The target is protein E6 from human papillomavirus 4.

Target sequence (residues cited without a prefix): MADGRPATLDDFCRRFDISFFDLRLTCIFCSHTVDLADLALFYLKKLSLVFRGNCYYACCSECLRLSALFEQENYFQCSIKAVHLEEIAQKKIKEICIRCICCLRLLDIVEKLDLLYSDETCYLIRGLWRGYCRNCIRKQ

Starting antibody Fv (heavy chain H:, light chain L:, each numbered sequentially): VH: QVQLQQWGAGLLKPSETLSLTCAVYGGSILIQFWSWIRQPPGKGLEWIGEINHGGSTNYNPSLKSRVTMSVDTSKNQFSLKVSSVTAADTAVYFCAREEYLGTYLGVWGKGTTVTVSS VL: QSVLTQPPSASGTPGQRVSISCSGSSSSVSFDNVWWYQQLPGTAPKLLIFDVNKRPSGVPDRFSGSKSGTSASLAISGLRSEDEADYYCAANDENSNTTVFGTGTKVTVL

The two are predicted to dock like this:
Amino acid sequence: MADGRPATLDDFCRRFDISFFDLRLTCIFCSHTVDLADLALFYLKKLSLVFRGNCYYACCSECLRLSALFEQENYFQCSIKAVHLEEIAQKKIKEICIRCICCLRLLDIVEKLDLLYSDETCYLIRGLWRGYCRNCIRKQ
Amino acid sequence: QVQLQQWGAGLLKPSETLSLTCAVYGGSILIQFWSWIRQPPGKGLEWIGEINHGGSTNYNPSLKSRVTMSVDTSKNQFSLKVSSVTAADTAVYFCAREEYLGTYLGVWGKGTTVTVSS
Amino acid sequence: QSVLTQPPSASGTPGQRVSISCSGSSSSVSFDNVWWYQQLPGTAPKLLIFDVNKRPSGVPDRFSGSKSGTSASLAISGLRSEDEADYYCAANDENSNTTVFGTGTKVTVL
Repeated sequence: MADGRPATLDDFCRRFDISFFDLRLTCIFCSHTVDLADLALFYLKKLSLVFRGNCYYACCSECLRLSALFEQENYFQCSIKAVHLEEIAQKKIKEICIRCICCLRLLDIVEKLDLLYSDETCYLIRGLWRGYCRNCIRKQ
Repeated sequence: QVQLQQWGAGLLKPSETLSLTCAVYGGSILIQFWSWIRQPPGKGLEWIGEINHGGSTNYNPSLKSRVTMSVDTSKNQFSLKVSSVTAADTAVYFCAREEYLGTYLGVWGKGTTVTVSS
Repeated sequence: QSVLTQPPSASGTPGQRVSISCSGSSSSVSFDNVWWYQQLPGTAPKLLIFDVNKRPSGVPDRFSGSKSGTSASLAISGLRSEDEADYYCAANDENSNTTVFGTGTKVTVL
């Protein structure tokens, strides 16, 4: 974790006095410029910027999907039924951050409740909980 | 478990172009950085450069003018070319994988000996 | 150009502790994520330590790493004959985004 450096697009824009619409950030994985639509998605997903080689990087949506699959394949830790998640995490479901296993979108409260009531599985990957979001559940 | 298998011509004449290829097995070439490192006989390790699946490279400044790296995602391979070789380029050449979101090289090929004749 | 300097050699008898230093000439070299390699003759380097002091699975706990200021250190406790090898530190030069290897240390078991 980079101390004293901005971690989010909000902090980056504020720290360097740059409008979101003027951002020119490169994808950490493919090195192409991340277009504004993908930057908006990066922002909405509350993803963290990567600092490498004295530069800041974001991630395009295609590489986010690829990285999610890579992390699932290489950093899977365990799986549990969602009904046990509150006990293991010692938190209520609405306080537990769960990202989509496929697209890394943050699950909203309805999606988290659907995991509980539909007997779905949650996955611990790189120390964070994952489950299928409503858009990706049909792809499993 | 990812494994790296490398190959290329082992004997070159001065002024020729060194060409090596590294294939990735048990994993994908996407999402990570891939490096070449060399070691002259009896000497230490020298980092040559790195490449990602998008084709972005970083090269050792002392070699940058002669080095070209490429990636072929359809074959799950990446390659090194060093132009205008001399006896100073005689070394064992290794390919290696940078660990995910880290900077250290965790997986190495077995090495390819390249000799440049005098 | 950044340089990581190591002593050219170190030696000990079986059971002793051997330490290898790694120091940088440039402030752009980050010792927050220094790593170490062991290289047995005729083989590729093997990762011993990453992120200063973490060991990959399969590396004995007699290998340890540390840092202090602008230097890092690898220690081998309980020295064994199979530890006779070359050892290299490595780090990233953050200004150039390049990997820099140390000059190397040959460890001899007497």

Every structure and change in binding described here is a computer prediction, not a measurement.

Problem: What happens with H:Q32→H in CDR-H1, H:Y100→F in CDR-H3 and L:E94→Q in CDR-L3?

Solution: The combination is predicted to be neutral. H:H32 rests on F70 as the glutamine does, and L:Q94 stays peripheral. Lacking a hydroxyl, H:F100 loses the hydrogen bond to E71 but keeps its ring against F29, F70 and Y75, which may be the more important job. The starting design remains the current lead.

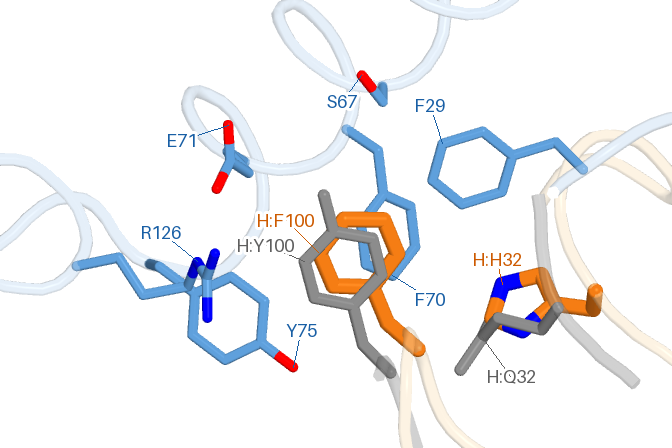
H:Y100→F and H:Q32→H, with old side chains in gray, new ones in orange, and target residues including F29, F70 and E71 in blue. In every panel, a dashed line is a polar contact in that particular model; a bond that most other predictions lack is treated as absent in the text.

Problem: How do H:Q32→N, H:H53→R and H:T103→Y, spread across the heavy-chain CDRs, fare together?

Solution: This design is predicted to bind better and becomes the current lead. Where threonine only grazes R52, H:Y103 lies against it and hydrogen-bonds to the G53 backbone. Aromatic rings often pair well with arginine's flat charged group. H:R53 keeps contact with C30 but gives up histidine's hold on F29, while the shorter H:N32 eases off F70. The round cannot assign credit to any single substitution.

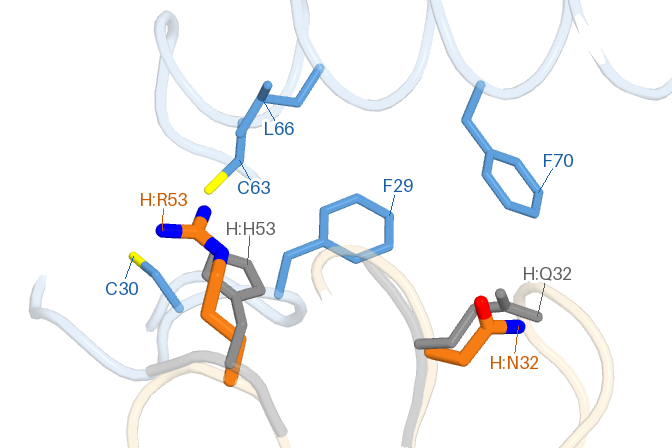
H:H53→R and H:Q32→N, shown with F29, C30 and F70.

Problem: What comes of H:E98→D and H:G102→E in CDR-H3, plus L:N97→G in CDR-L3?

Solution: They are expected to enhance affinity greatly, and all three enter the current lead. H:D98 preserves the salt bridge to R52 with a shorter side chain, and H:E102 preserves a backbone hydrogen bond to it. L:G97 draws back from G53, while nearby L:N95 gains a backbone hydrogen bond to N54. H:G54 also takes over from H:N52 in bonding to the F29 backbone. The trimmed side chains may let the loops settle more comfortably.

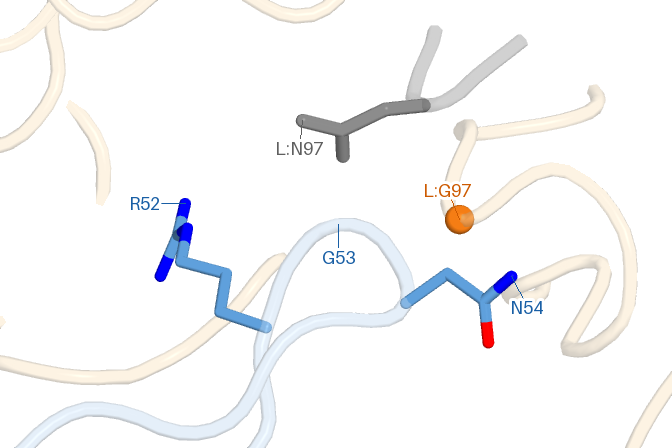
L:N97→G beside target residues R52, G53 and N54.

Problem: What about H:N52→L in CDR-H2, with H:L101→Y and H:Y103→Q in CDR-H3?

Solution: Predicted binding is far worse, so the current lead stands. H:L52 touches I28, but its hydrocarbon side chain cannot reproduce asparagine's hydrogen bonds to S31 and the I28 backbone. H:Y101 meets R126 instead of F29, and H:Q103 trades ring packing on R52 and the bond to G53 for a hydrogen bond to R52. Any of these could contribute.

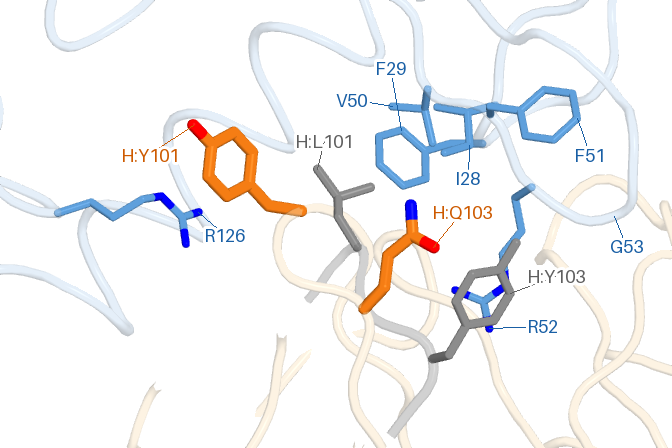
H:Y103→Q and H:L101→Y, with F29, R52, G53 and R126.

Problem: How does the design respond to H:N32→V, H:G54→W and L:N95→S?

Solution: The set is predicted to be strongly deleterious and is dropped. No reliable complex emerges, so the new contacts are unknown. In the current lead, H:N32 skims F70, L:N95 bonds to N54, and H:G54 bonds backbone to backbone with F29. Such a close approach may leave little room for tryptophan.

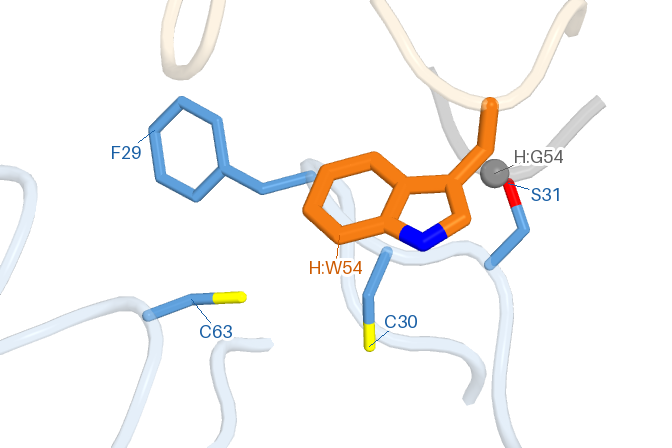
H:G54→W, drawn with F29, C30 and S31.

Problem: What does L:S96→T do alone in CDR-L3?

Solution: Expected affinity is about the same, and the current lead keeps its serine. That residue has no consistent target contact, and threonine only brushes N54. An extra methyl group at the rim seems to matter little.

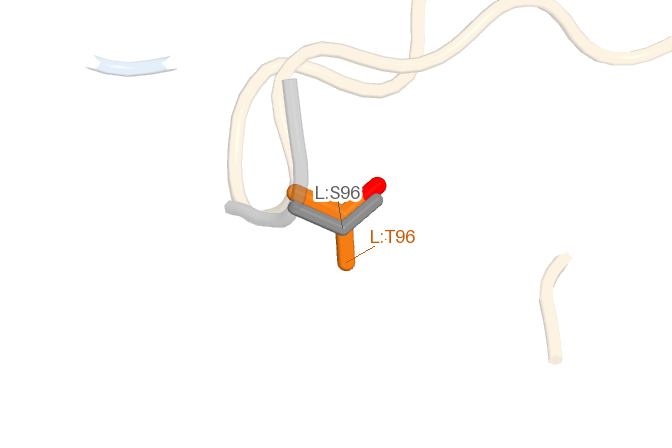
L:S96→T, with no target residue near enough to draw.

Problem: Where do the reversions H:R53→H and H:Y103→T take the design when joined by L:N53→D in CDR-L2?

Solution: The result is far inferior by the score and is not kept. H:H53 regains its hydrogen bond to the F29 backbone, but H:T103 hardly reaches R52 and loses the bond to G53. H:Y100 also slips away from F70, E71 and Y75. Neither L:N53 nor L:D53 engages the target, so the reversions are the likelier cause.

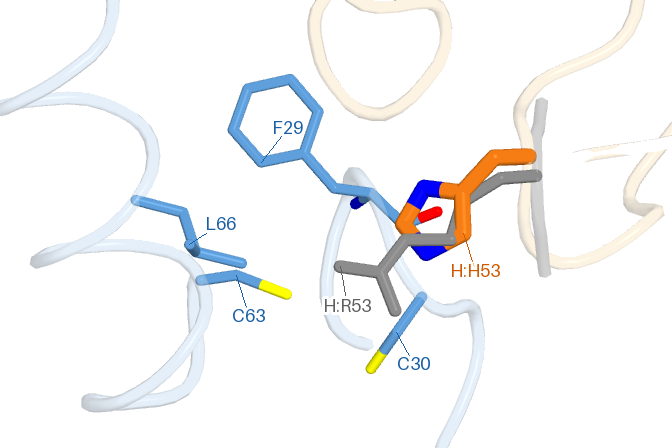
H:R53→H, shown with F29, C30, C63 and L66.

Problem: What follows from placing rings in CDR-H2 and CDR-H3 through H:N52→H, H:G55→Y and H:L101→Y?

Solution: They are predicted to diminish binding sharply, leaving the current lead in place. Beforehand, H:N52 hydrogen-bonds to I28 and S31, H:G55 grazes S31, and H:L101 leans on F29. The variant has no trustworthy bound arrangement, so crowding along this target loop is only a guess.

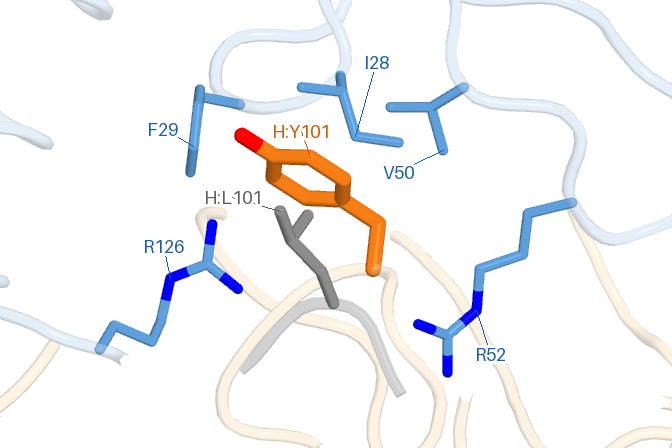
H:L101→Y, with I28, F29, R52 and R126.

Problem: How do H:G106→A in CDR-H3 and the CDR-L3 pair L:E94→D and L:N95→S compare with the current lead?

Solution: They come out level by the score and are not carried forward. L:D94 turns a glancing contact with R5 into a salt bridge, though H:Y100 loses its packing against F29. L:S95 retains the bond to N54, which runs through backbone and so need not depend on asparagine. H:A106, like the glycine, has no stable target contact.

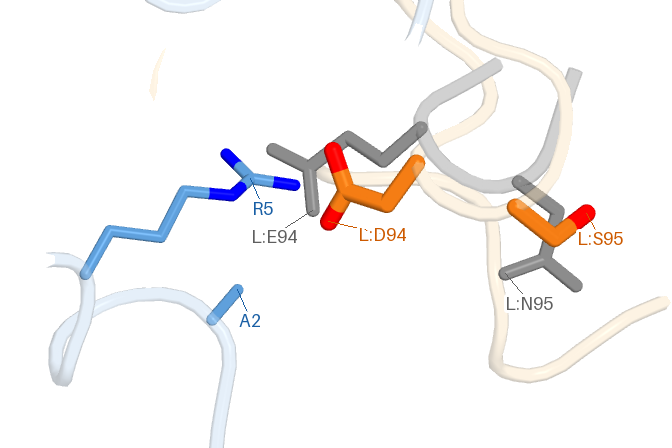
L:E94→D and L:N95→S, shown with A2 and R5.

Problem: What is the effect of H:E50→Q and H:G54→N in CDR-H2, together with L:E94→W?

Solution: This round is expected to reduce affinity severely and is discarded. The model cannot place the antibody with confidence. Glutamine lacks the charge behind H:E50's salt bridge to R52, asparagine may disturb H:G54's approach to F29, and tryptophan adds bulk where L:E94 skirts R5 and N54. Which matters most is unresolved.

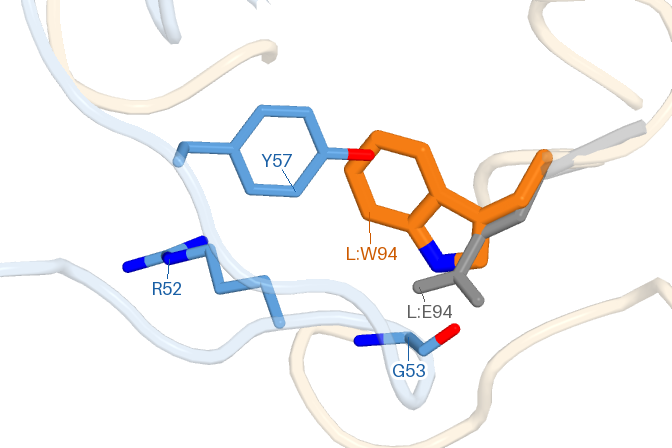
L:E94→W with R52, G53 and Y57, the old binder overlaid on the new pose.

Problem: What happens when CDR-H3 takes H:E102→G and H:Y103→P, alongside L:S96→T?

Solution: The predicted effect is neutral, and the current lead is unchanged. H:G102 keeps the backbone bond to R52, while H:P103 loses tyrosine's contacts with R52 and G53, and L:T96 stays clear of the target. H:Y100 leaves F70, but H:N32 and H:R97 move onto it and H:L30 meets L66. These shifts may compensate, suggesting that H:Y103 is not indispensable.

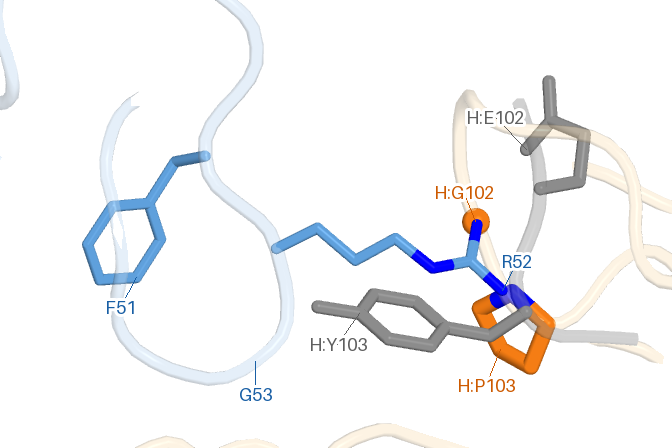
H:Y103→P and H:E102→G, with F51, R52 and G53.

Problem: How does H:I31→F in CDR-H1 play out?

Solution: It is predicted to bind about equally well, so isoleucine stays. Both side chains nestle against F29, L66, S67 and F70. This largely hydrophobic patch appears to accept a branched chain or a ring without rewarding the extra size.

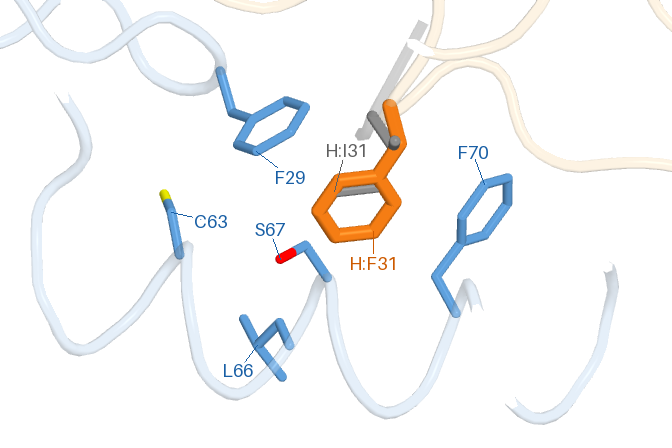
H:I31→F among F29, L66, S67 and F70.

Problem: What does H:E50→Y do by itself in CDR-H2?

Solution: It is predicted to boost binding and joins the current lead. Glutamate's salt bridge to R52 gives way to a tyrosine that lies against R52 and hydrogen-bonds to the G53 backbone. Since H:D98 already pairs with that arginine's charge, a ring may offer more than another acid. Elsewhere, H:N32 and H:R97 settle on F70 and H:R97 bonds to N74, while H:Y100 sheds some packing.

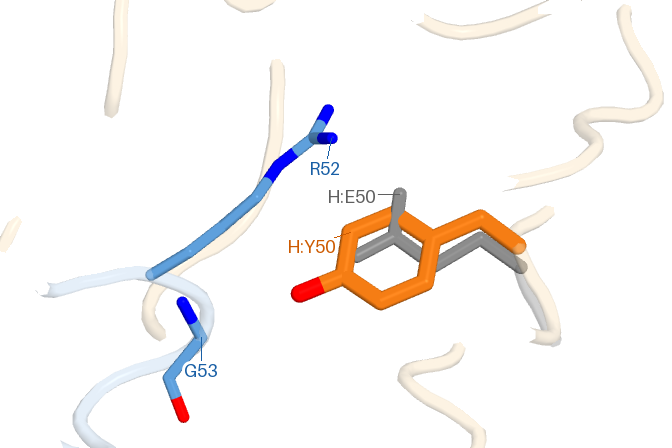
H:E50→Y beside R52 and G53.

Problem: What if H:N32→Q, H:R53→H and H:D98→E restore the starting residues at those positions?

Solution: The variant is predicted to bind far worse and is set aside. Local contacts explain little: H:Q32 still touches F70, H:E98 still pairs with R52, and H:H53 even adds a bond to the F29 backbone. However, H:I31 loses F70, and hydrogen bonds from H:Y50 to G53 and H:S56 to S31 disappear, hinting at a poorer overall fit.

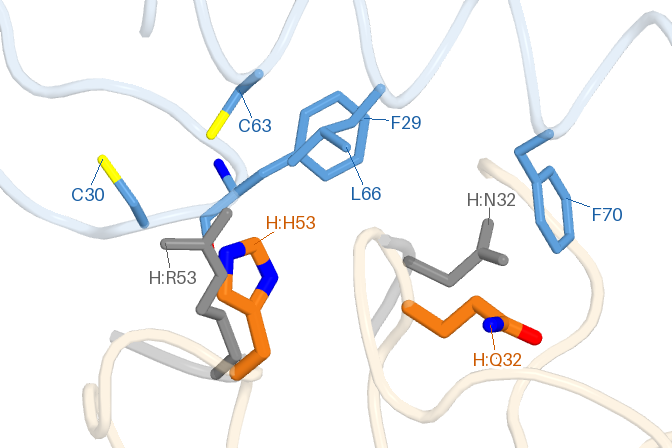
H:R53→H and H:N32→Q, with F29, C30 and F70.

Problem: How does H:R53→W fare alone in CDR-H2?

Solution: Tryptophan is predicted to be deleterious, so the current lead retains arginine. Both cover F29 and C30, and tryptophan, like histidine, adds a bond to the F29 backbone. Farther away, H:R97, H:Y103 and H:Y104 lose hydrogen bonds to N74, F51 and Y75, respectively. A rigid ring here may fit locally at the expense of CDR-H3.

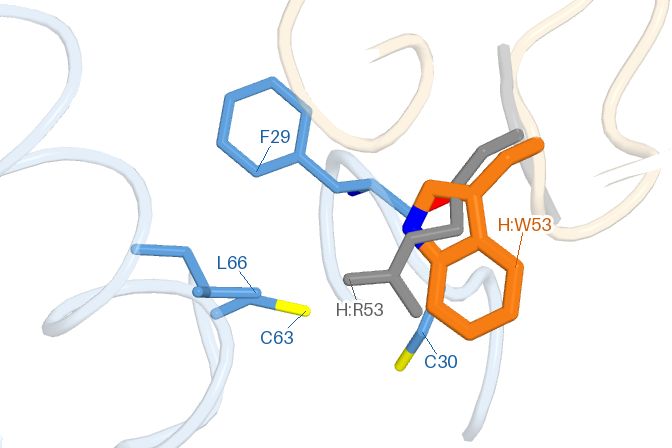
H:R53→W, drawn with F29, C30, C63 and L66.

Problem: What results from combining H:Y50→E, H:D98→E and H:Y103→P?

Solution: This design is inferior by the score and is not adopted. H:E50 and H:E98 both form salt bridges with R52, but the tyrosine rings around it are gone, along with their bonds to the G53 and F51 backbones. H:P103 makes no lasting contact. Added charge apparently does not replace that snug surrounding.

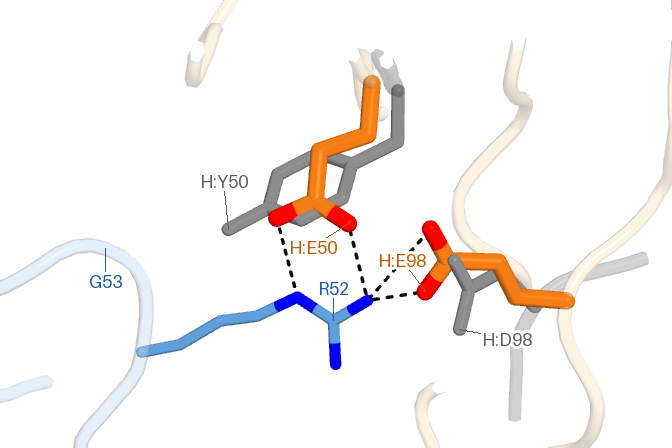
H:Y50→E and H:D98→E beside R52 and G53.

The best design overall comes from round 13 and is predicted to bind far better than the start, with a confidently modelled interface. It carries H:Q32→N, H:E50→Y, H:H53→R, H:E98→D, H:G102→E, H:T103→Y and L:N97→G.

Final sequence: VH: QVQLQQWGAGLLKPSETLSLTCAVYGGSILINFWSWIRQPPGKGLEWIGYINRGGSTNYNPSLKSRVTMSVDTSKNQFSLKVSSVTAADTAVYFCARDEYLEYYLGVWGKGTTVTVSS VL: QSVLTQPPSASGTPGQRVSISCSGSSSSVSFDNVWWYQQLPGTAPKLLIFDVNKRPSGVPDRFSGSKSGTSASLAISGLRSEDEADYYCAANDENSGTTVFGTGTKVTVL

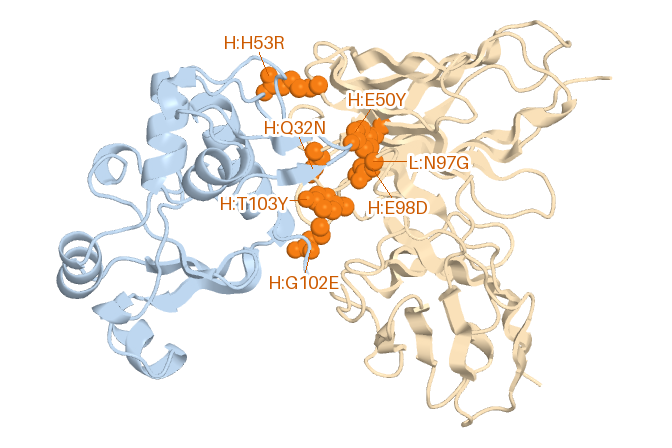
The final complex, with the target in pale blue, the binder in pale orange, and side chains that differ from the start as orange spheres.

Against this target, the predictions favor surrounding R52 with a short acid, H:D98, and the aromatic rings of H:F33, H:Y50 and H:Y103. Of the retained substitutions, only H:E50→Y shows its predicted benefit in isolation. Along the target loop from I28 to S31, they favor small hydrogen-bonding residues at H:N52, H:G54 and H:S56, with flexible H:R53 alongside.

The patch around F29 and F70 suits hydrophobic side chains: isoleucine or phenylalanine at H:31, and an aromatic ring at H:100. Polar groups on H:R97, H:E99 and H:Y104 reach N74 and Y75 beside it. CDR-L3 meets R5 and N54 at the rim and tolerates conservative substitutions.

The predictions argue against tryptophan or histidine at H:53 and a return to glutamate at H:50. On the weaker evidence of combined substitutions, they also discourage lengthening H:D98, replacing H:N52 or H:G54, and putting tyrosine at H:101. An added hydrogen bond or salt bridge is best judged by what the rest of the modelled interface gives up to make it.